Side-chain edits to a minibinder against a Pseudonocardiaceae anti-sigma factor antagonist

A lone histidine, with an arginine one helical turn away, marks one end of the site studied here on an anti-sigma factor antagonist from Pseudonocardiaceae. The binder is a 72-residue minibinder that faces this site with two helices and the loop between them. All structures and outcomes below come from computation, and no affinity is measured.

Target sequence: MTEHTTGRVTTTELDDGLLLVHVSGSLDAASHRPVAAELNALFERRPPSMVLDLREVDFMGSAGIALLINAKHRAGRLGTPFAVVADSRSVLRPLQISQVDGALPVHPTVDAAVAAVRLVST

Starting binder: SNEILEELREALEELEDILEALDALEAAAGPDDEDFRAEIRRRKRRLRKLIRRVEYLIRIFEEREDAREANQ

In the starting complex, the binder's first helix lies along the target's Ser62, Ile65, Ala66, Ile69 and Asn70, and also meets Arg93, Ile97 and Ser98. The binder's loop reaches the target's His73 and Arg77, and its second helix contacts Ile69 and His73. Binder residues named here are numbered 50 or below, and target residues 60 or above. Each candidate is made from, and compared with, the reference, meaning the best design so far.

Candidate 1. Engineered into the starting design, leucine in place of Glu14 is predicted to tighten binding to the target. In the first helix, the glutamate forms a salt bridge with the target's Arg93, whereas the leucine rests against Pro94 and Ile97. Covering these nonpolar side chains appears to be worth more than the ion pair. Elsewhere, the binder's Arg43 gains contact with Ile69, while Asp17, Ile18 and Leu25 each give up a contact. This candidate becomes the reference.

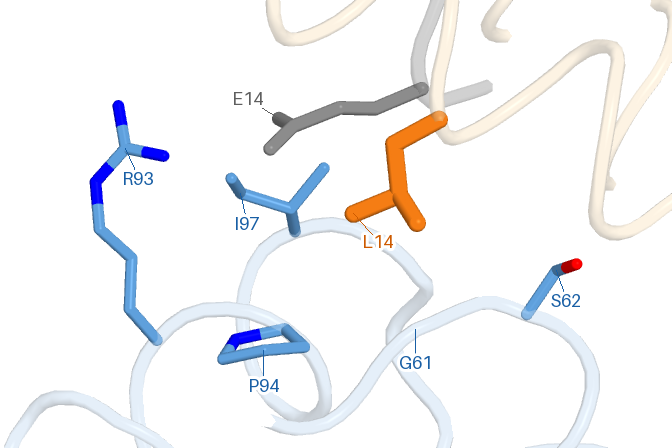
Leucine in place of Glu14 near the target's Arg93, Pro94 and Ile97, with the old side chain gray, the new one orange and target residues blue. The close-ups each come from a single predicted structure, whose polar contacts are dashed; some don't hold up in repeat predictions, and the text doesn't count them.

Candidate 2. With lysine in place of Leu14, much of the predicted affinity is lost. The lysine leaves the target's Pro94 and only grazes Ile97, and contacts gained elsewhere in the first helix do not compensate. Since both glutamate and lysine trail leucine here, the patch seems to prefer a nonpolar partner to a charge of either sign. Leu14 stays.

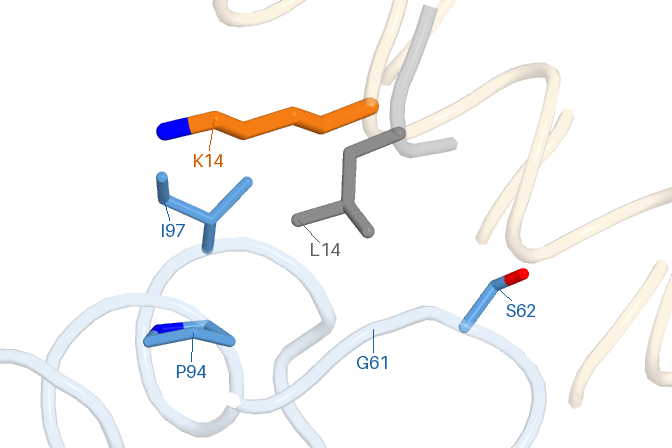
Lysine in place of Leu14, beside the target's Pro94 and Ile97.

Candidate 3. As far as predicted binding goes, the combination of asparagine in place of Leu14, tyrosine in place of Asp17 and threonine in place of Ala21 is severely detrimental. The binder cannot be placed reliably on the target, so its new contacts are unknown. The edits remove the leucine from Pro94 and Ile97 and enlarge two side chains near the target's Ser62, but their effects cannot be separated. None is kept.

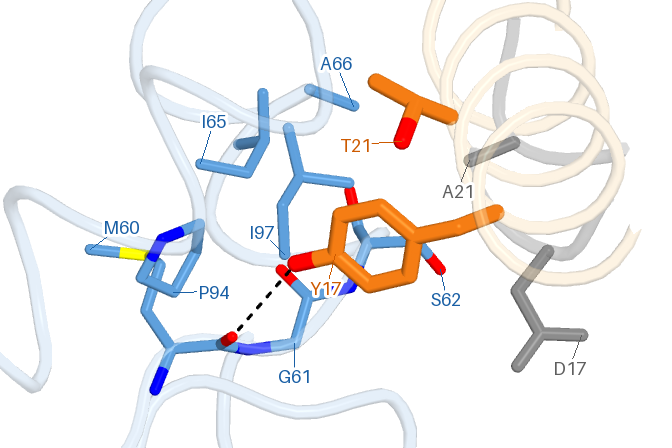
Tyrosine in place of Asp17 and threonine in place of Ala21, with the target's Gly61, Ser62, Ile65 and Ala66.

Candidate 4. Per the model, leucine in place of Arg43 probably enhances recognition of the target. Both side chains reach from the second helix to the target's Ile69, but leucine does so without bringing a charge to a nonpolar surface. The binder's Leu25 also gains Ile69, and Leu47 and Leu50 settle against Ser98, which suggests a closer fit of the second helix. The edit joins Leu14 in the reference.

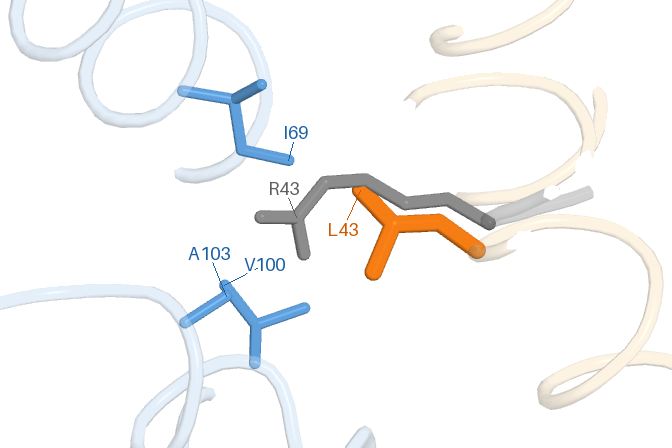
Leucine in place of Arg43, with the target's Ile69, Val100 and Ala103.

Candidate 5. Introduced into the reference, glycine in place of Ala21 is predicted to loosen binding sharply. The alanine, in the first helix, sits against the target's Ser62, while the glycine makes only a faint contact with Ala66. Losing the methyl group plausibly leaves a gap, and glycine also tends to destabilize helices. New contacts from the binder's Asp17, Leu25 and Asp33 do not offset this, and Ala21 is retained.

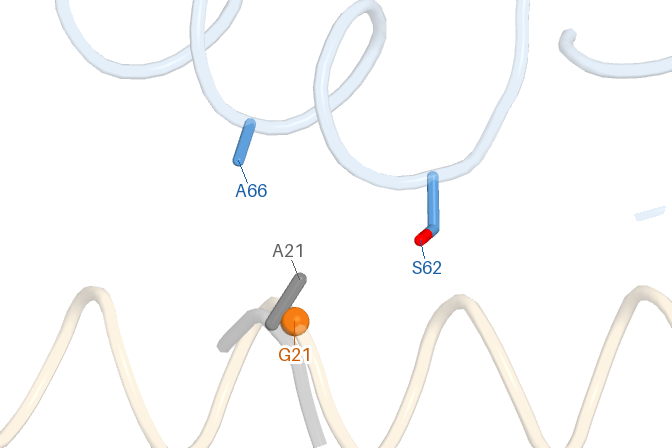
Glycine in place of Ala21, opposite the target's Ser62 and Ala66.

Candidate 6. As a result of threonine in place of Ile18, glutamate in place of Asp33 and isoleucine in place of Leu47, predicted affinity is gained. In the loop, Glu33 keeps the hydrogen bond to the target's His73 and the salt bridge to Arg77, and its longer side chain now also lies against that arginine. Thr18 has less contact with Ser62 and Ile65 than its predecessor, and Ile47 less with Ser98. The binder's Leu14 adds Gly61, and the Asp17 backbone regains a hydrogen bond to Ser62. No single edit can be credited, and all three pass into the reference.

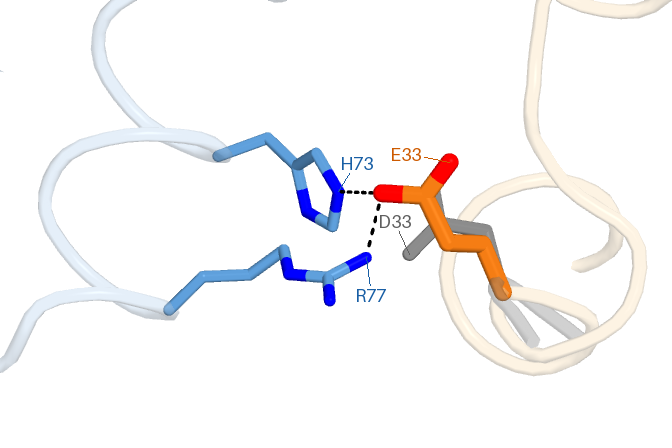
Glutamate in place of Asp33, with the target's His73 and Arg77.

Candidate 7. For modelled binding, serine in place of Asp17 is neutral. The serine preserves the backbone hydrogen bond to the target's Ser62 and adds another to the same residue. An exposed hydrogen bond may yield little because water can satisfy the same groups. The reference keeps Asp17.

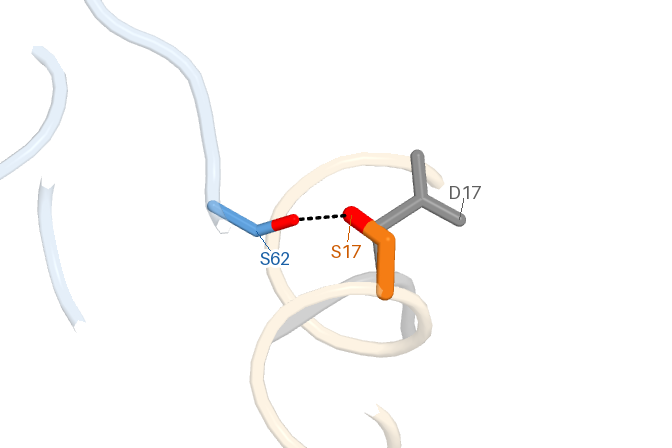
Serine in place of Asp17, next to the target's Ser62.

Candidate 8. According to the model, lysine in place of Leu25 probably impairs recognition of the target. From the first helix, the leucine covers the target's Ile69 and Asn70; the lysine keeps Asn70 but trades Ile69 for Ala66. Lost nonpolar cover on Ile69 is a likely cause, although the binder's Ala11 also leaves Ile97 and Asp17 loses its backbone hydrogen bond. The edit is dropped.

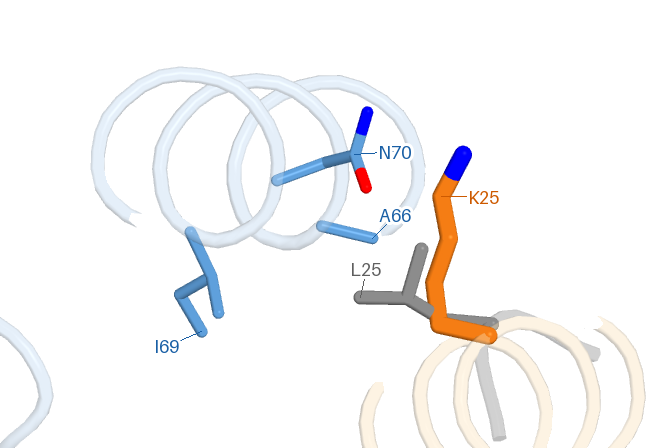
Lysine in place of Leu25, with the target's Ala66, Ile69 and Asn70.

Candidate 9. Built into the reference, valine in place of Leu43 is expected to preserve binding. The leucine by now only brushes the target's Ile69, and the valine touches Val100 just as lightly. The earlier gain at this position may therefore owe more to removing arginine than to the shape of leucine. Leu43 remains.

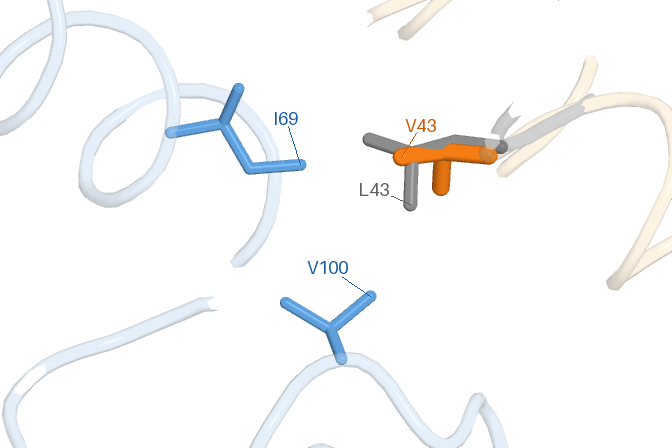
Valine in place of Leu43, near the target's Ile69 and Val100.

Candidate 10. With valine in place of Thr18, predicted affinity is neither gained nor lost. The threonine skims the target's Ser62 and Ile65, and the similarly shaped valine sits more firmly on Ser62. The binder's Glu10 gains a salt bridge to Arg93 and Ile47 meets Ser98, while Leu14 loses Gly61. The threonine hydroxyl seems dispensable, but the reference is unchanged.

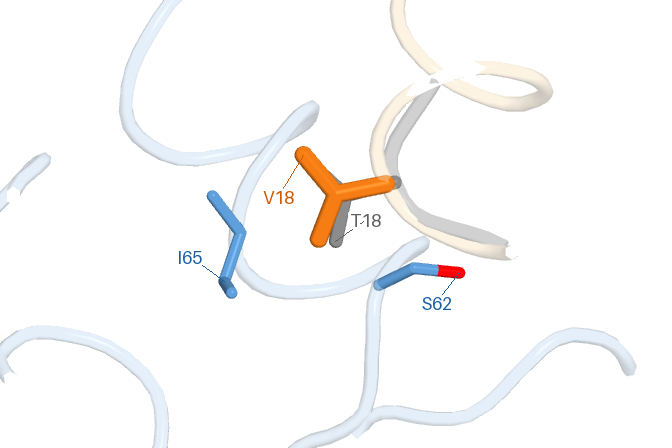
Valine in place of Thr18, with the target's Ser62 and Ile65.

Candidate 11. As far as computed binding goes, alanine in place of Leu50 is neutral. In the second helix, the leucine lies against the target's Ser98 and Gln99, and the alanine retains only Gln99. The binder's Thr18 picks up Ser98 and Leu43 gains Val100, though Asp17 loses its backbone hydrogen bond. This polar edge apparently needs little nonpolar bulk. Leu50 is kept.

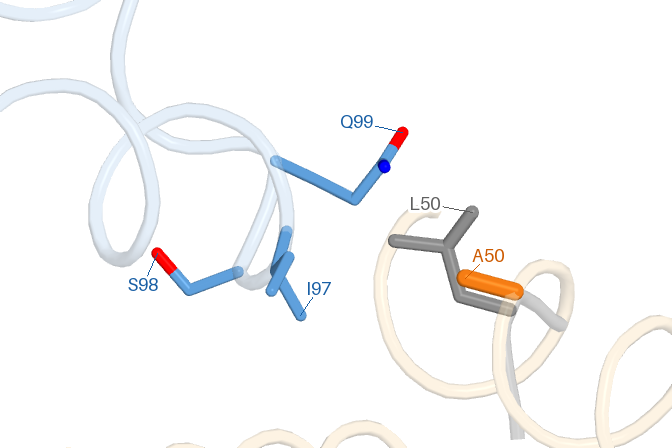
Alanine in place of Leu50, beside the target's Ser98 and Gln99.

Candidate 12. Per the model, lysine in place of Arg46 probably leaves recognition intact. The arginine, in the second helix, donates a hydrogen bond to the backbone of the target's Gln99, a residue the lysine hardly reaches. That bond seems to contribute little. The reference retains Arg46.

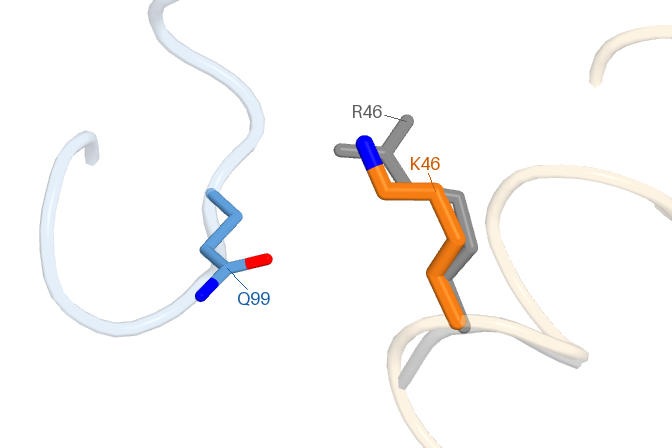
Lysine in place of Arg46, near the target's Gln99.

Candidate 13. Engineered into the reference, methionine in place of Phe36 is predicted to preserve binding. The phenylalanine, in the second helix, contacts the target's Ile69 and His73; the methionine contacts Asn70 and His73. Among other shifts, the hydrogen bond to His73 passes from the binder's Glu33 to Glu39. A flexible nonpolar side chain appears to serve about as well as the ring, and Phe36 stays.

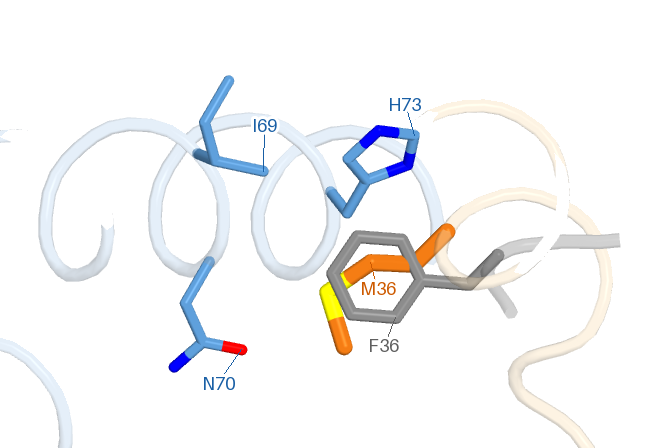
Methionine in place of Phe36, with the target's Ile69, Asn70 and His73.

Candidate 14. As a result of alanine in place of Leu15, predicted affinity is lost. The leucine, in the first helix, fits against the target's Ile97 and Ser98, whereas the alanine holds no lasting contact. The binder's Thr18 takes up Ser98, but a methyl group is probably too short to help Leu14 enclose Ile97. The edit is not carried forward.

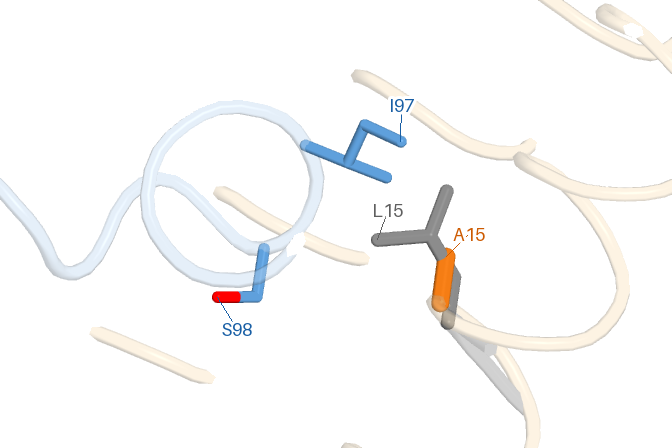
Alanine in place of Leu15, opposite the target's Ile97 and Ser98.

Candidate 15. For predicted binding, phenylalanine in place of Glu7, asparagine in place of Ala11 and arginine in place of Leu15 are together strongly detrimental. In the first helix, Phe7 gives up the glutamate's marginal contact with the target's Arg93, and Asn11 stays on Ile97. Arg15 loses Ser98 but touches Ile97 and hydrogen-bonds to its backbone. Surrounding an isoleucine with polar groups may be costly, although no edit is isolated. All three are discarded.

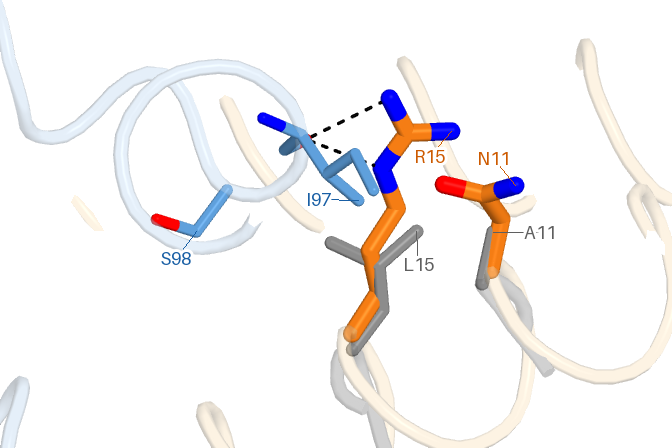
Arginine in place of Leu15 and asparagine in place of Ala11, with the target's Ile97 and Ser98.

Candidate 16. In the model, threonine in place of Asp32, phenylalanine in place of Leu43 and isoleucine in place of Leu50 probably leave recognition intact. The loop loses the salt bridge from Asp32 to the target's Arg77. Phe43 spreads over Ile69, Val100 and Ala103, and Ile50 maintains the contacts with Ser98 and Gln99. Gains and losses may cancel, or each may be small. The reference stands.

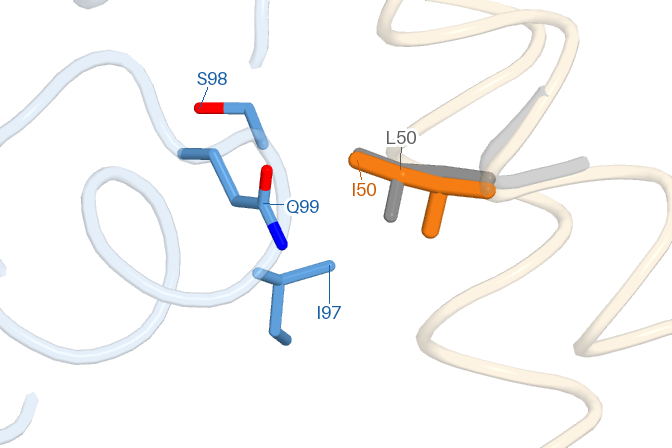
Isoleucine in place of Leu50, with the target's Ile97, Ser98 and Gln99.

Candidate 17. Introduced together, asparagine in place of Leu14, aspartate in place of Thr18 and leucine in place of Ala21 are predicted to loosen binding greatly. No dependable arrangement of the complex emerges. Judging from the reference, the edits put a polar amide by the target's Pro94 and Ile97, a charge by Ile65 and extra bulk against Ser62. Any of these could be responsible, and none is adopted.

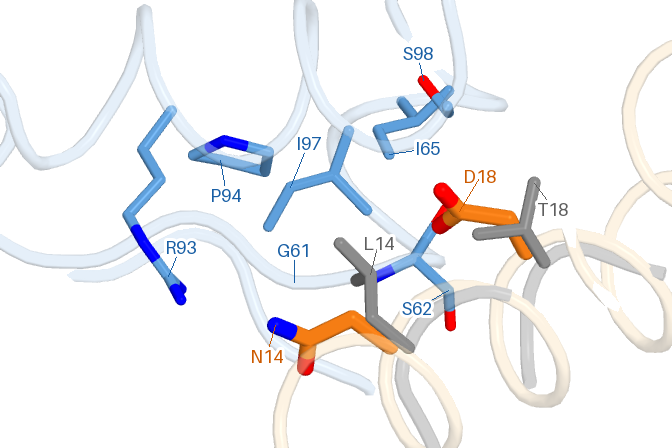
Asparagine in place of Leu14 and aspartate in place of Thr18, overlaid on the reference pose with the target's Ser62, Ile65, Pro94 and Ile97.

Candidate 18. With phenylalanine in place of Leu43 as the only edit, predicted affinity is neither gained nor lost. The ring again covers the target's Ile69, Val100 and Ala103, where leucine just reaches Ile69. The contacts do not explain why wider coverage brings no benefit. The result does suggest that Phe43 masks no large loss from the other edits in candidate 16. Leu43 is retained.

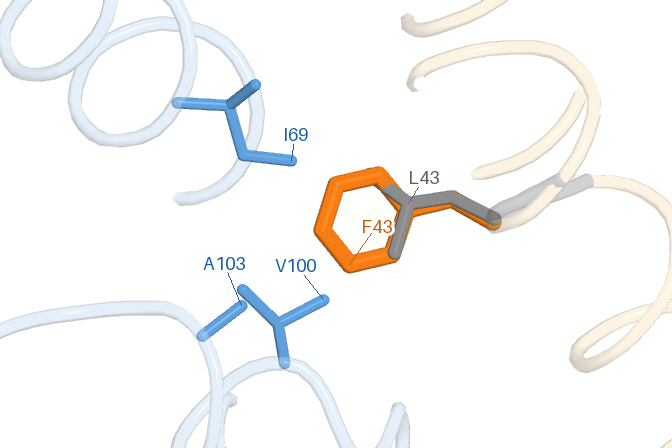
Phenylalanine in place of Leu43, with the target's Ile69, Val100 and Ala103.

The best design overall is candidate 6, which differs from the start by Leu14, Thr18, Glu33, Leu43 and Ile47. It is predicted to bind far better than the starting design, and its interface is modelled with confidence.

Final binder: SNEILEELREALELLEDTLEALDALEAAAGPDEEDFRAEIRRLKRRIRKLIRRVEYLIRIFEEREDAREANQ

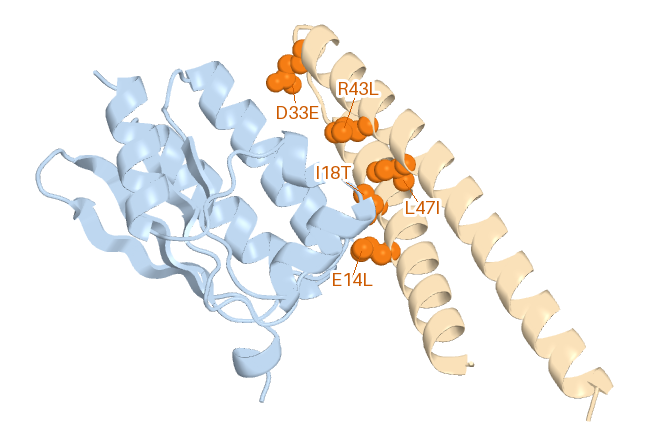
The final complex, with the target pale blue, the binder pale orange and the side chains that differ from the start as orange spheres.

The predictions favor a binder whose first helix covers the target's nonpolar patches. Leucines at binder positions 14 and 15, supported by Ala11, enclose the target's Pro94 and Ile97, and Leu25 covers Ile69. Position 21, against the target's Ser62, does best with alanine among the residues tried. Position 43 prefers a nonpolar residue to arginine, with valine, leucine and phenylalanine about equal. At the other end, the target's His73 and Arg77 are met by an acidic side chain at position 33 and by phenylalanine or methionine at 36, although the need for that acid is untested. Positions 17, 18, 46 and 50 tolerate modest changes, and extra polar contacts alone bring no clear predicted gain.

The predictions argue against a charge at binder position 14, lysine at 25, arginine at 43, shortening Leu15 and glycine at 21. Larger residues at 21 and polar residues at 11 and 15 also warrant caution, though they are tested only alongside other edits.